The binder covers a mostly helical surface on a putative archaeal adenylate kinase, where hydrophobic side chains lie among acidic ones. It is a 76-residue minibinder that meets this surface with a face of beta strands.

Target sequence: MTLFAITGTPGTGKTSVSAELRSRGYDVIDMNAHIRSHGLLGELDKERDTHEVDLEDLNDSLQAYREDDELHLMDSHLSHFMDCSGIVVLRCDPNILSKRLEARGYSCEKVLENVQSEVLDVILCEAMDSDIPVYEVDCSKGDVSDSADSIEEILKGEFDNYFPGKTDWSQEMDRWF

Starting binder sequence: MRAKLIRNEDGTYTVILDESGEEFLVLKAYPMEIGNRIIAKFIMEDEDGNIYIARALIDLDDPNGNVSIYGPRRIR

Predicted structure:
């Protein structure tokens, strides 16, 4: 069984990188479609414009992928909460991230919340709170092909450049807080 | 790594690493509350005056002051 998580703060490039990985032949689970098709959406949080999802129910719903002998990749900001073989956390320079989220039409409040989350390494910390191996890929430059290459190296067991700790936004803390 | 977050008499905080017993005075914290947890970056000082930055994950439901500290990295 090989199930890997791709996760990251909204705007780090998960969607583009996942599309590139699919074009290379990887089975990247569309987690939003999976959640909808299994009836896992909870109540709408209108203040955050998101639906709540029970993480235990989501984790249980993925069991068929864990029992499969094929490689599957999860693509969601929730992926790192799932039982899996490894977690790839996509990272993005906070200044670039803010511009990407603005271009997506996020409110100023939602942009700030996500940028602050990235500056504080929130997704990384959540991922590292488990025993599952964690890796980082810096997607700040925006080259989707290079990011997909990095993920392929991780999937092949070449971890040297991807251990946590190489991405550090600490110099940005005073700017965004 | 596991640690204790201790409130000092003057209202400052000390981090004590469980494994080594090493102590750090928290000079500044940048916290974000997420559900029942706080995720923060700490700027901390060891007994020799060296300055570190670390990530902290604090479970608000833990009554014993246990916290997770990740990657203390010397910055000065």
């Amino acid at each position: 069984m090989t199930l890997f998580a791709i996760t990251g703060t909204p705007g780090t490039g998960k969607t583009s990188v996942s599309a590139e990985l699919r074009s290379r032949g990887y089975d990247v689970i569309d987690m939003n479609a999976h959640i909808r098709s299994h009836g896992l959406l909870g109540e709408l949080d209108k203040e955050r414009d998101t639906h709540e999802v029970d993480l235990e129910d989501l984790n249980d719903s993925l069991q068929a992928y864990r029992e499969d002998d094929e490689l599957h990749l999860m693509d969601s900001h929730l992926s790192h909460f799932m039982d899996c073989s490894g977690i790839v956390v996509l990272r993005c320079d906070p200044n670039i991230l803010s511009k990407r989220l603005e271009a997506r039409g996020y409110s100023c409040e939602k942009v700030l919340e996500n940028v602050q989350s990235e500056v504080l390494d929130v997704i990384l910390c959540e991922a590292m709170d488990s025993d599952i191996p964690v890796y980082e890929v810096d997607c700040s430059k925006g080259d989707v092909s290079d990011s997909a290459d990095s993920i392929e190296e991780i999937l092949k067991g070449e971890f040297d450049n991807y251990f946590p700790g190489k991405t550090d936004w600490s110099q940005e803390m005073d700017r965004w807080f | 790594m596991r640690a204790k977050l201790i409130r000092n008499e003057d209202g400052t905080y000390t981090v004590i690493l469980d494994e080594s017993g090493e102590e750090f005075l928290v000079l500044k914290a940048y916290p974000m509350e997420i559900g029942n947890r706080i995720i923060a970056k700490f700027i901390m000082e060891d007994e020799d005056g060296n300055i570190y930055i670390a990530r902290a994950l604090i479970d608000l439901d833990d009554p014993n002051g246990n916290v997770s500290i990740y990657g203390p990295r010397r910055i000065r």

On the target, one helical stretch presents Leu120, Val122, Cys125 and Met128, interspersed with the acidic Asp121, Glu126 and Asp129. The region near the C-terminus adds Asp168, Ser170, Met173, Asp174 and Phe177. All structures and binding outcomes here are computed predictions, with no experimental measurement behind them. Each step makes one or more substitutions in the working design, the best binder so far, and is compared with it.

## Step 1: Position 43

With Ile43Leu, the design is expected to be about as strong a binder as before. The binder's Ile43, on strand 4, only grazes the target's Met173, and leucine makes no lasting contact. Little seems to depend on this swap, and the starting sequence remains the working design.

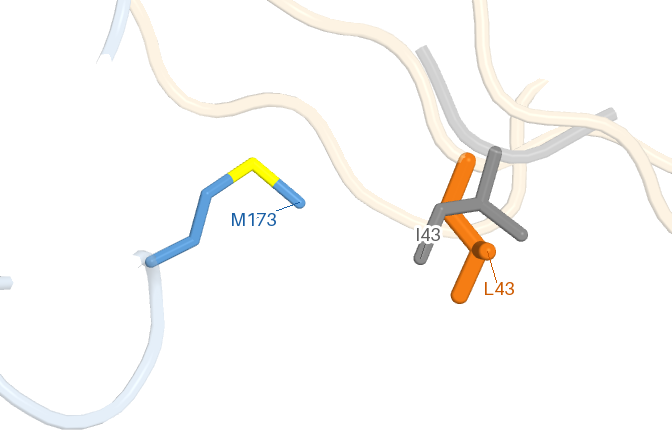
Ile43Leu beside the target's Met173, with the old side chain gray, the new one orange and target residues blue. Throughout, dashed lines are the polar contacts of just the one model drawn; a bond that most other predictions lack is treated as absent in the text.

## Step 2: Positions 41, 70 and 73

Lys41Trp + Tyr70Met + Arg73Ser is expected to give a weaker binder and is set aside. The binder's Lys41 pairs with the target's Asp121 and Asp168, hydrogen-bonds to Ser170 and the Val119 backbone, and lies against Leu120 and Met173. Tyr70 reaches the target's Met128 and Asp129, while Arg73 also pairs with Asp168. The variant cannot be placed reliably on the target. Removing positive charges that face acidic residues may contribute, but no single substitution can be blamed.

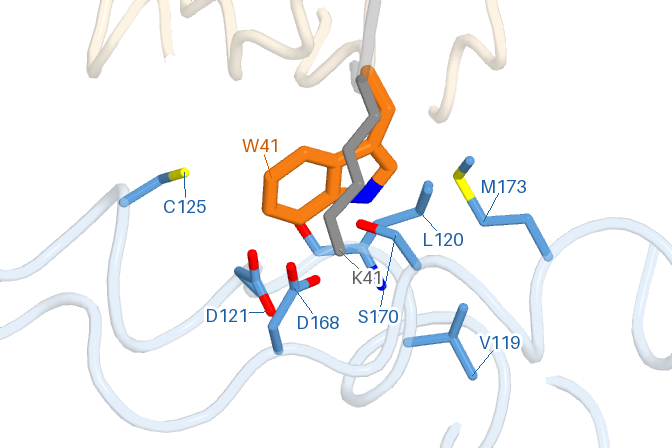
Lys41Trp overlaid on the earlier pose, near target residues including Asp121, Asp168 and Met173.

## Step 3: Positions 41, 53 and 73

A weaker binder is expected from Lys41Phe + Ile53Leu + Arg73Glu, so the working design stands. Phenylalanine cannot form Lys41's salt bridges, leucine reshapes the side chain touching the target's Met173, and glutamate puts negative charge where Arg73 pairs with Asp168. The binding position is again uncertain, and these effects cannot be separated.

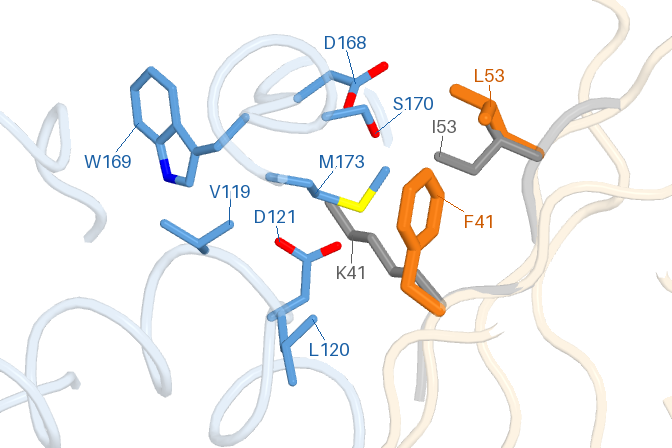
Lys41Phe and Ile53Leu overlaid on the earlier pose, near the target's Asp121, Asp168, Ser170 and Met173.

## Step 4: Position 39

Ile39Leu is expected to make a weaker binder and is not kept. From strand 4, Ile39 rests against the target's Val122, Cys125 and Glu126. Isoleucine branches closer to the backbone than leucine and generally suits strands better. That could matter in this design, though the variant has no dependable pose to inspect.

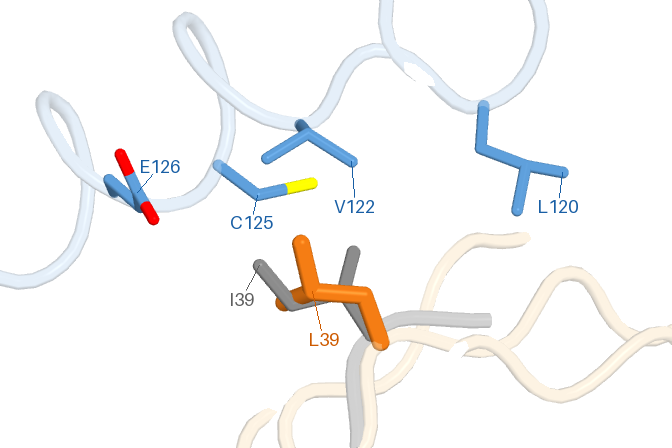
Ile39Leu overlaid on the earlier pose, beside the target's Val122, Cys125 and Glu126.

## Step 5: Position 55

The Arg55Ser variant is expected to be a much stronger binder and becomes the working design. Arg55, on strand 5, forms a salt bridge with the target's Asp121 and leans on Cys125. Serine only brushes those residues and Leu120. Elsewhere, the binder's Tyr70 gains contact with Cys125, while Lys41 loses its links to Val119, Asp168 and Ser170. The contacts alone hardly explain the gain. Perhaps arginine crowds this spot, and a small residue lets the surfaces settle together.

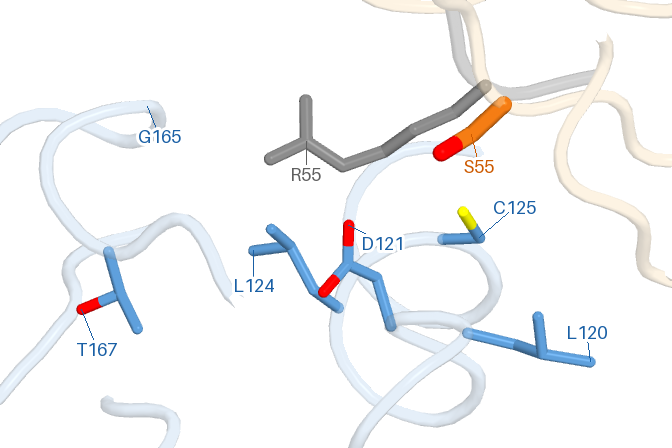
Arg55Ser with nearby target residues, including Leu120, Asp121 and Cys125.

## Step 6: Position 37

Arg37Trp yields what is expected to be a weaker binder, and Arg37 stays. This strand 4 arginine pairs with the target's Asp129 in the starting design but has no persistent contact in the working one. Tryptophan merely skims Asp129, while the binder's Met32 gains contact with Glu113 and Leu120. No lost contact accounts for the result, although positive charge may suit this acidic neighborhood even without a fixed partner.

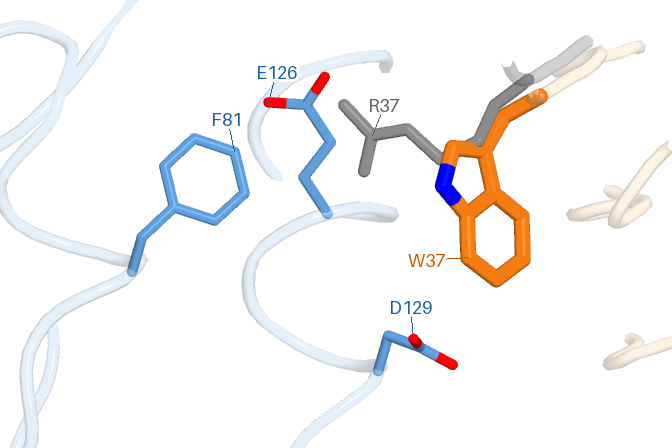
Arg37Trp near the target's Phe81, Glu126 and Asp129.

## Step 7: Positions 53, 57 and 70

Together, Ile53Val + Leu57Ile + Tyr70Phe are expected to produce a stronger binder, and all are carried forward. Val53 gives up the target's Met173 and only lightly touches Ser170. Ile57 keeps leucine's contact with Asp129 and adds Cys125. Phe70 lacks tyrosine's hydrogen bond to Asp129 but lies against Cys125, Met128 and Asp129. The binder's Lys41 also recovers its hydrogen bond to Ser170. A closer nonpolar fit around Cys125 is a plausible reason, but the credit belongs to the set.

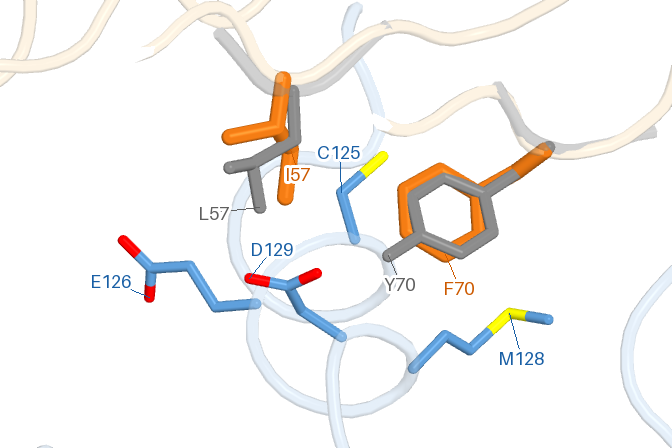
Tyr70Phe and Leu57Ile beside the target's Cys125, Glu126, Met128 and Asp129.

## Step 8: Position 57

After Ile57Glu, a much weaker binder is expected, and isoleucine is retained. A strand 5 side chain that covers the target's Cys125 and Asp129 gives way to a negative charge close to Asp129. The binder's Arg37, paired with Asp129 in the working design, also loses that salt bridge. Repulsion and lost packing probably outweigh a new hydrogen bond from the binder's Ser55 to Asp121.

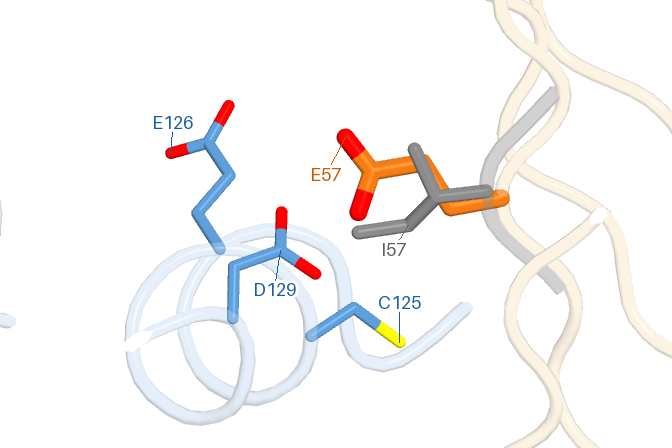
Ile57Glu facing the target's Cys125, Glu126 and Asp129.

## Step 9: Positions 28, 34 and 53

Lys28Arg + Ile34Met + Val53Ile is expected to be a weaker binder and goes no further. On strand 3, Arg28 preserves the salt bridge to the target's Asp174, but Met34 has only a faint hold on Val122, where isoleucine sits firmly. Ile53 regains Met173, while the binder's Ile39 loses Cys125 and Lys41 loses its hydrogen bond to Ser170. Even conservative changes can loosen their neighbors, though the cause here is not isolated.

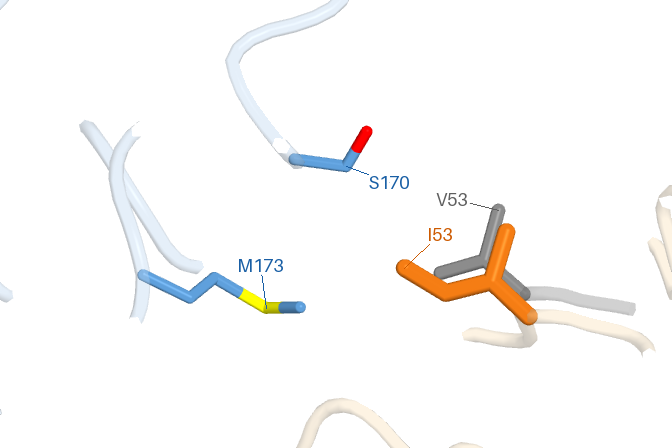
Val53Ile beside the target's Ser170 and Met173.

## Step 10: Position 55

Ser55Leu is expected to be a far weaker binder, so serine remains. It replaces a small polar group near the target's Leu120, Asp121 and Cys125 with a bulky nonpolar one, and no trustworthy pose emerges. Alongside the arginine result, this suggests limited room. Leucine would also be a poor neighbor for Asp121's charge.

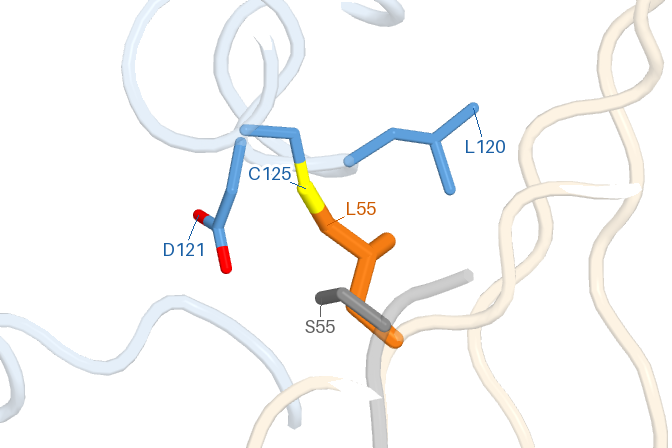
Ser55Leu with the target's Leu120, Asp121 and Cys125.

## Step 11: Position 73

Substituting Arg73Leu gives an expected binder that is much weaker, leaving the working design unchanged. Arg73, on strand 7, pairs with the target's Asp168 and hydrogen-bonds to Ser170. Leucine can do neither and just grazes Leu120 and Phe177. The binder shifts, gaining contacts through Ile34 and Val53, while Lys28, Tyr30 and Met32 lose the target's Asp174, Phe177 and Gln116, respectively. The arginine appears to help orient the whole binder.

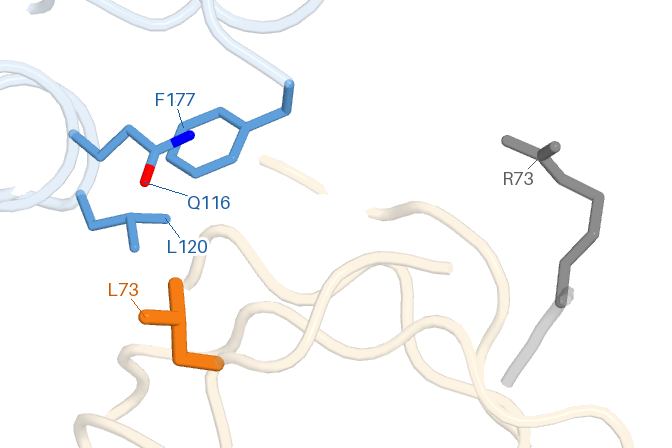
Arg73Leu with the old binder overlaid on the new pose, showing the target's Gln116, Leu120 and Phe177.

## Step 12: Position 30

Tyr30Lys is dropped, as it is expected to be a far weaker binder. On strand 3, Tyr30 lies against the target's Met173 and Phe177 and hydrogen-bonds to Asp174. Lysine still reaches the hydrophobic pair but loses the hydrogen bond and forms no salt bridge in its place. A flexible chain is probably a poor replacement for a broad ring with a well-placed hydroxyl.

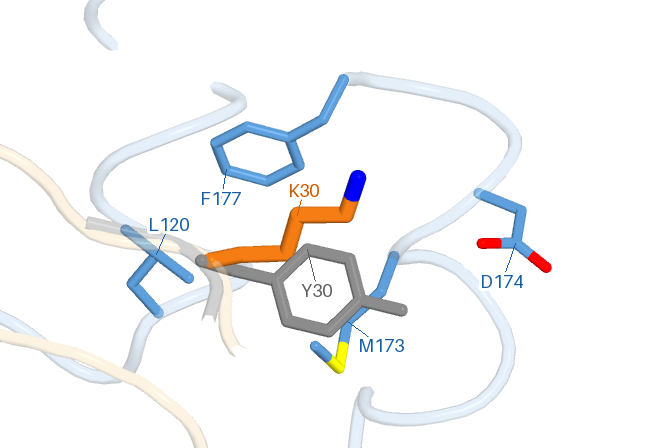
Tyr30Lys against the target's Met173, Asp174 and Phe177.

## Step 13: Position 53

With Val53Lys, the expectation is a much weaker binder, and valine stays. Valine, on strand 5, has only slight contact with the target's Ser170, whereas lysine hydrogen-bonds to it and forms a salt bridge with Asp168. These contacts do not explain the loss. One possibility is the cost of confining another positive charge near the binder's Lys41 and Arg73.

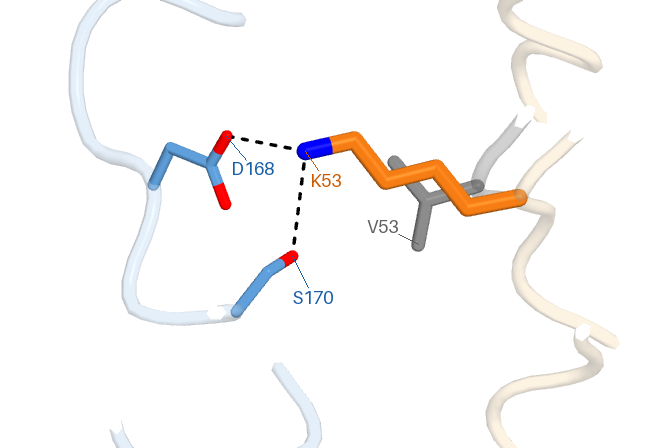
Val53Lys beside the target's Asp168 and Ser170.

## Step 14: Position 71

Gly71Phe is expected to make a stronger binder and joins the working design. This loop glycine has no consistent target contact, while phenylalanine settles against the target's Leu124, Met128, Pro164 and Gly165. Elsewhere on the binder, Val53 closes on Ser170, Ser55 hydrogen-bonds to Asp121, and Arg73 hydrogen-bonds to the Gly165 backbone. The ring likely helps by burying a largely nonpolar patch that glycine cannot reach.

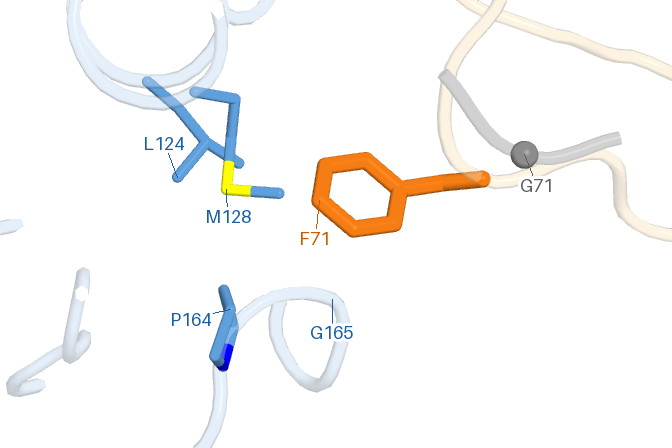
Gly71Phe among the target's Leu124, Met128, Pro164 and Gly165.

## Step 15: Position 73

In this new background, Arg73Leu is expected to give a far weaker binder and is not adopted. The links to the target's Asp168 and the Gly165 backbone disappear, and leucine meets Phe177 instead. The binder moves again, with Tyr30 losing Asp174 and Phe177 and Met32 losing Gln116. The added ring at position 71 apparently cannot take over arginine's anchoring role.

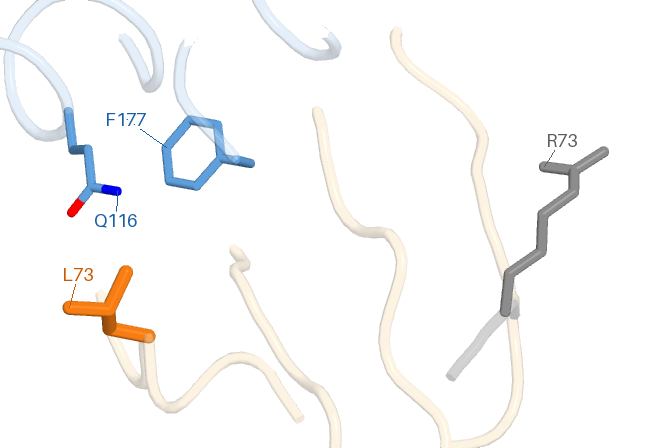
Arg73Leu with the old binder overlaid on the new pose, showing the target's Gln116 and Phe177.

## Step 16: Position 39

This time Ile39Leu is expected to be an about equally strong binder, and isoleucine stays. Leucine keeps the target's Val122 but loses Cys125 and Glu126, while the binder's Phe70 gains Asp129. The contrast with step 4 suggests that the changes accumulated since then make the interface more tolerant here.

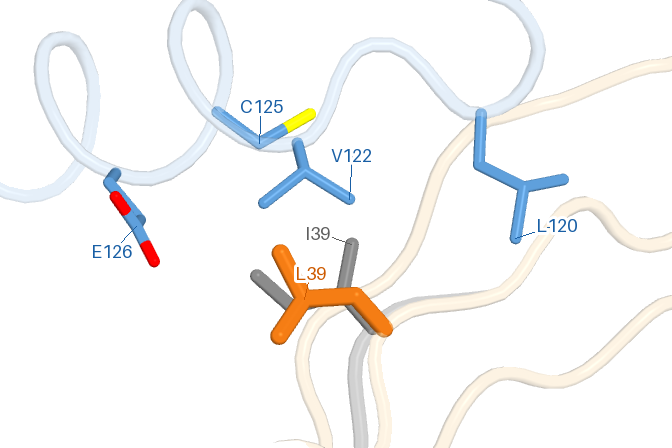
Ile39Leu near the target's Leu120, Val122, Cys125 and Glu126.

## Step 17: Positions 32, 43 and 55

Met32Leu + Ile43Ser + Ser55Lys results in what is expected to be a much weaker binder, and is set aside. In the working design, Met32 rests on the target's Gln116 and Ser117, Ile43 skims Met173, and Ser55 hydrogen-bonds to Asp121. The variant's placement is too uncertain to assign new contacts. Crowding at position 55 would fit the arginine and leucine results, but the other substitutions may contribute.

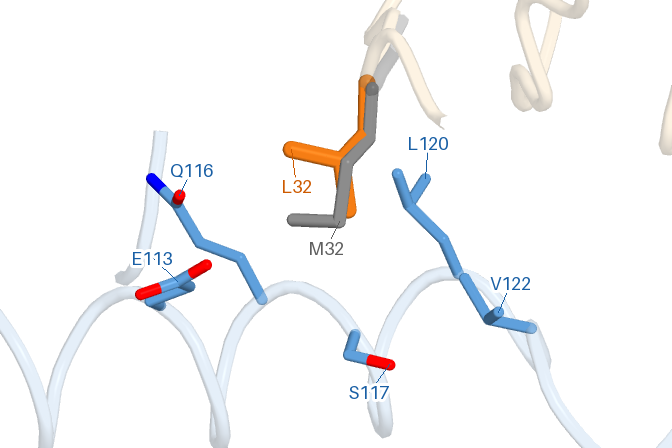
Met32Leu near target residues including Glu113, Gln116 and Ser117.

## What this target wants

The best design overall comes from step 14 and carries Ile53Val + Arg55Ser + Leu57Ile + Tyr70Phe + Gly71Phe. It is expected to be a much stronger binder than the start, and its interface is predicted with confidence.

Final binder sequence: MRAKLIRNEDGTYTVILDESGEEFLVLKAYPMEIGNRIIAKFIMEDEDGNIYVASAIIDLDDPNGNVSIFFPRRIR

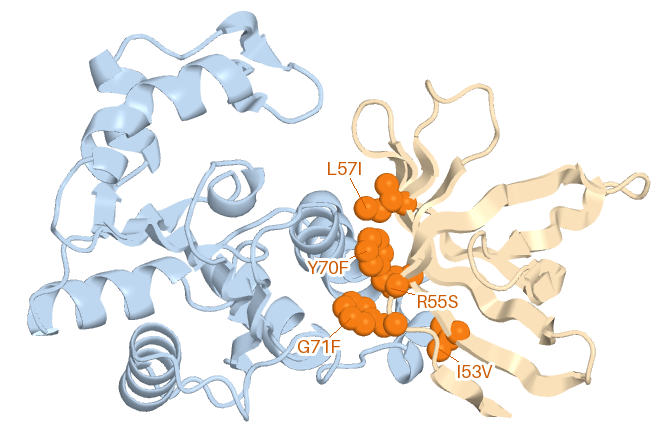
The final complex, with the target pale blue, the binder pale orange and side chains that differ from the start as orange spheres.

The predictions favor nonpolar coverage of the target's helix from Val122 to Met128, supplied by the binder's Ile34, Ile39, Ile57 and Phe70. An aromatic ring at position 71 extends that coverage to Leu124 and Pro164. Across the interface, binder position 30 favors tyrosine, which both covers Met173 and Phe177 and hydrogen-bonds to Asp174.

Positive charge is favored at particular places. The binder's Arg73 anchors it at Asp168, Arg37 faces Asp129, and Lys41 pairs with Asp121, although Lys41 is never changed alone. Position 55 favors a small polar side chain, and position 53 a compact nonpolar one.

The predictions argue against bulk at 55, negative charge at 57, lysine at 30 or 53, and nonpolar replacements for the arginines at 37 and 73. Even on this acidic surface, a salt bridge seems to help only where the side chain making it fits.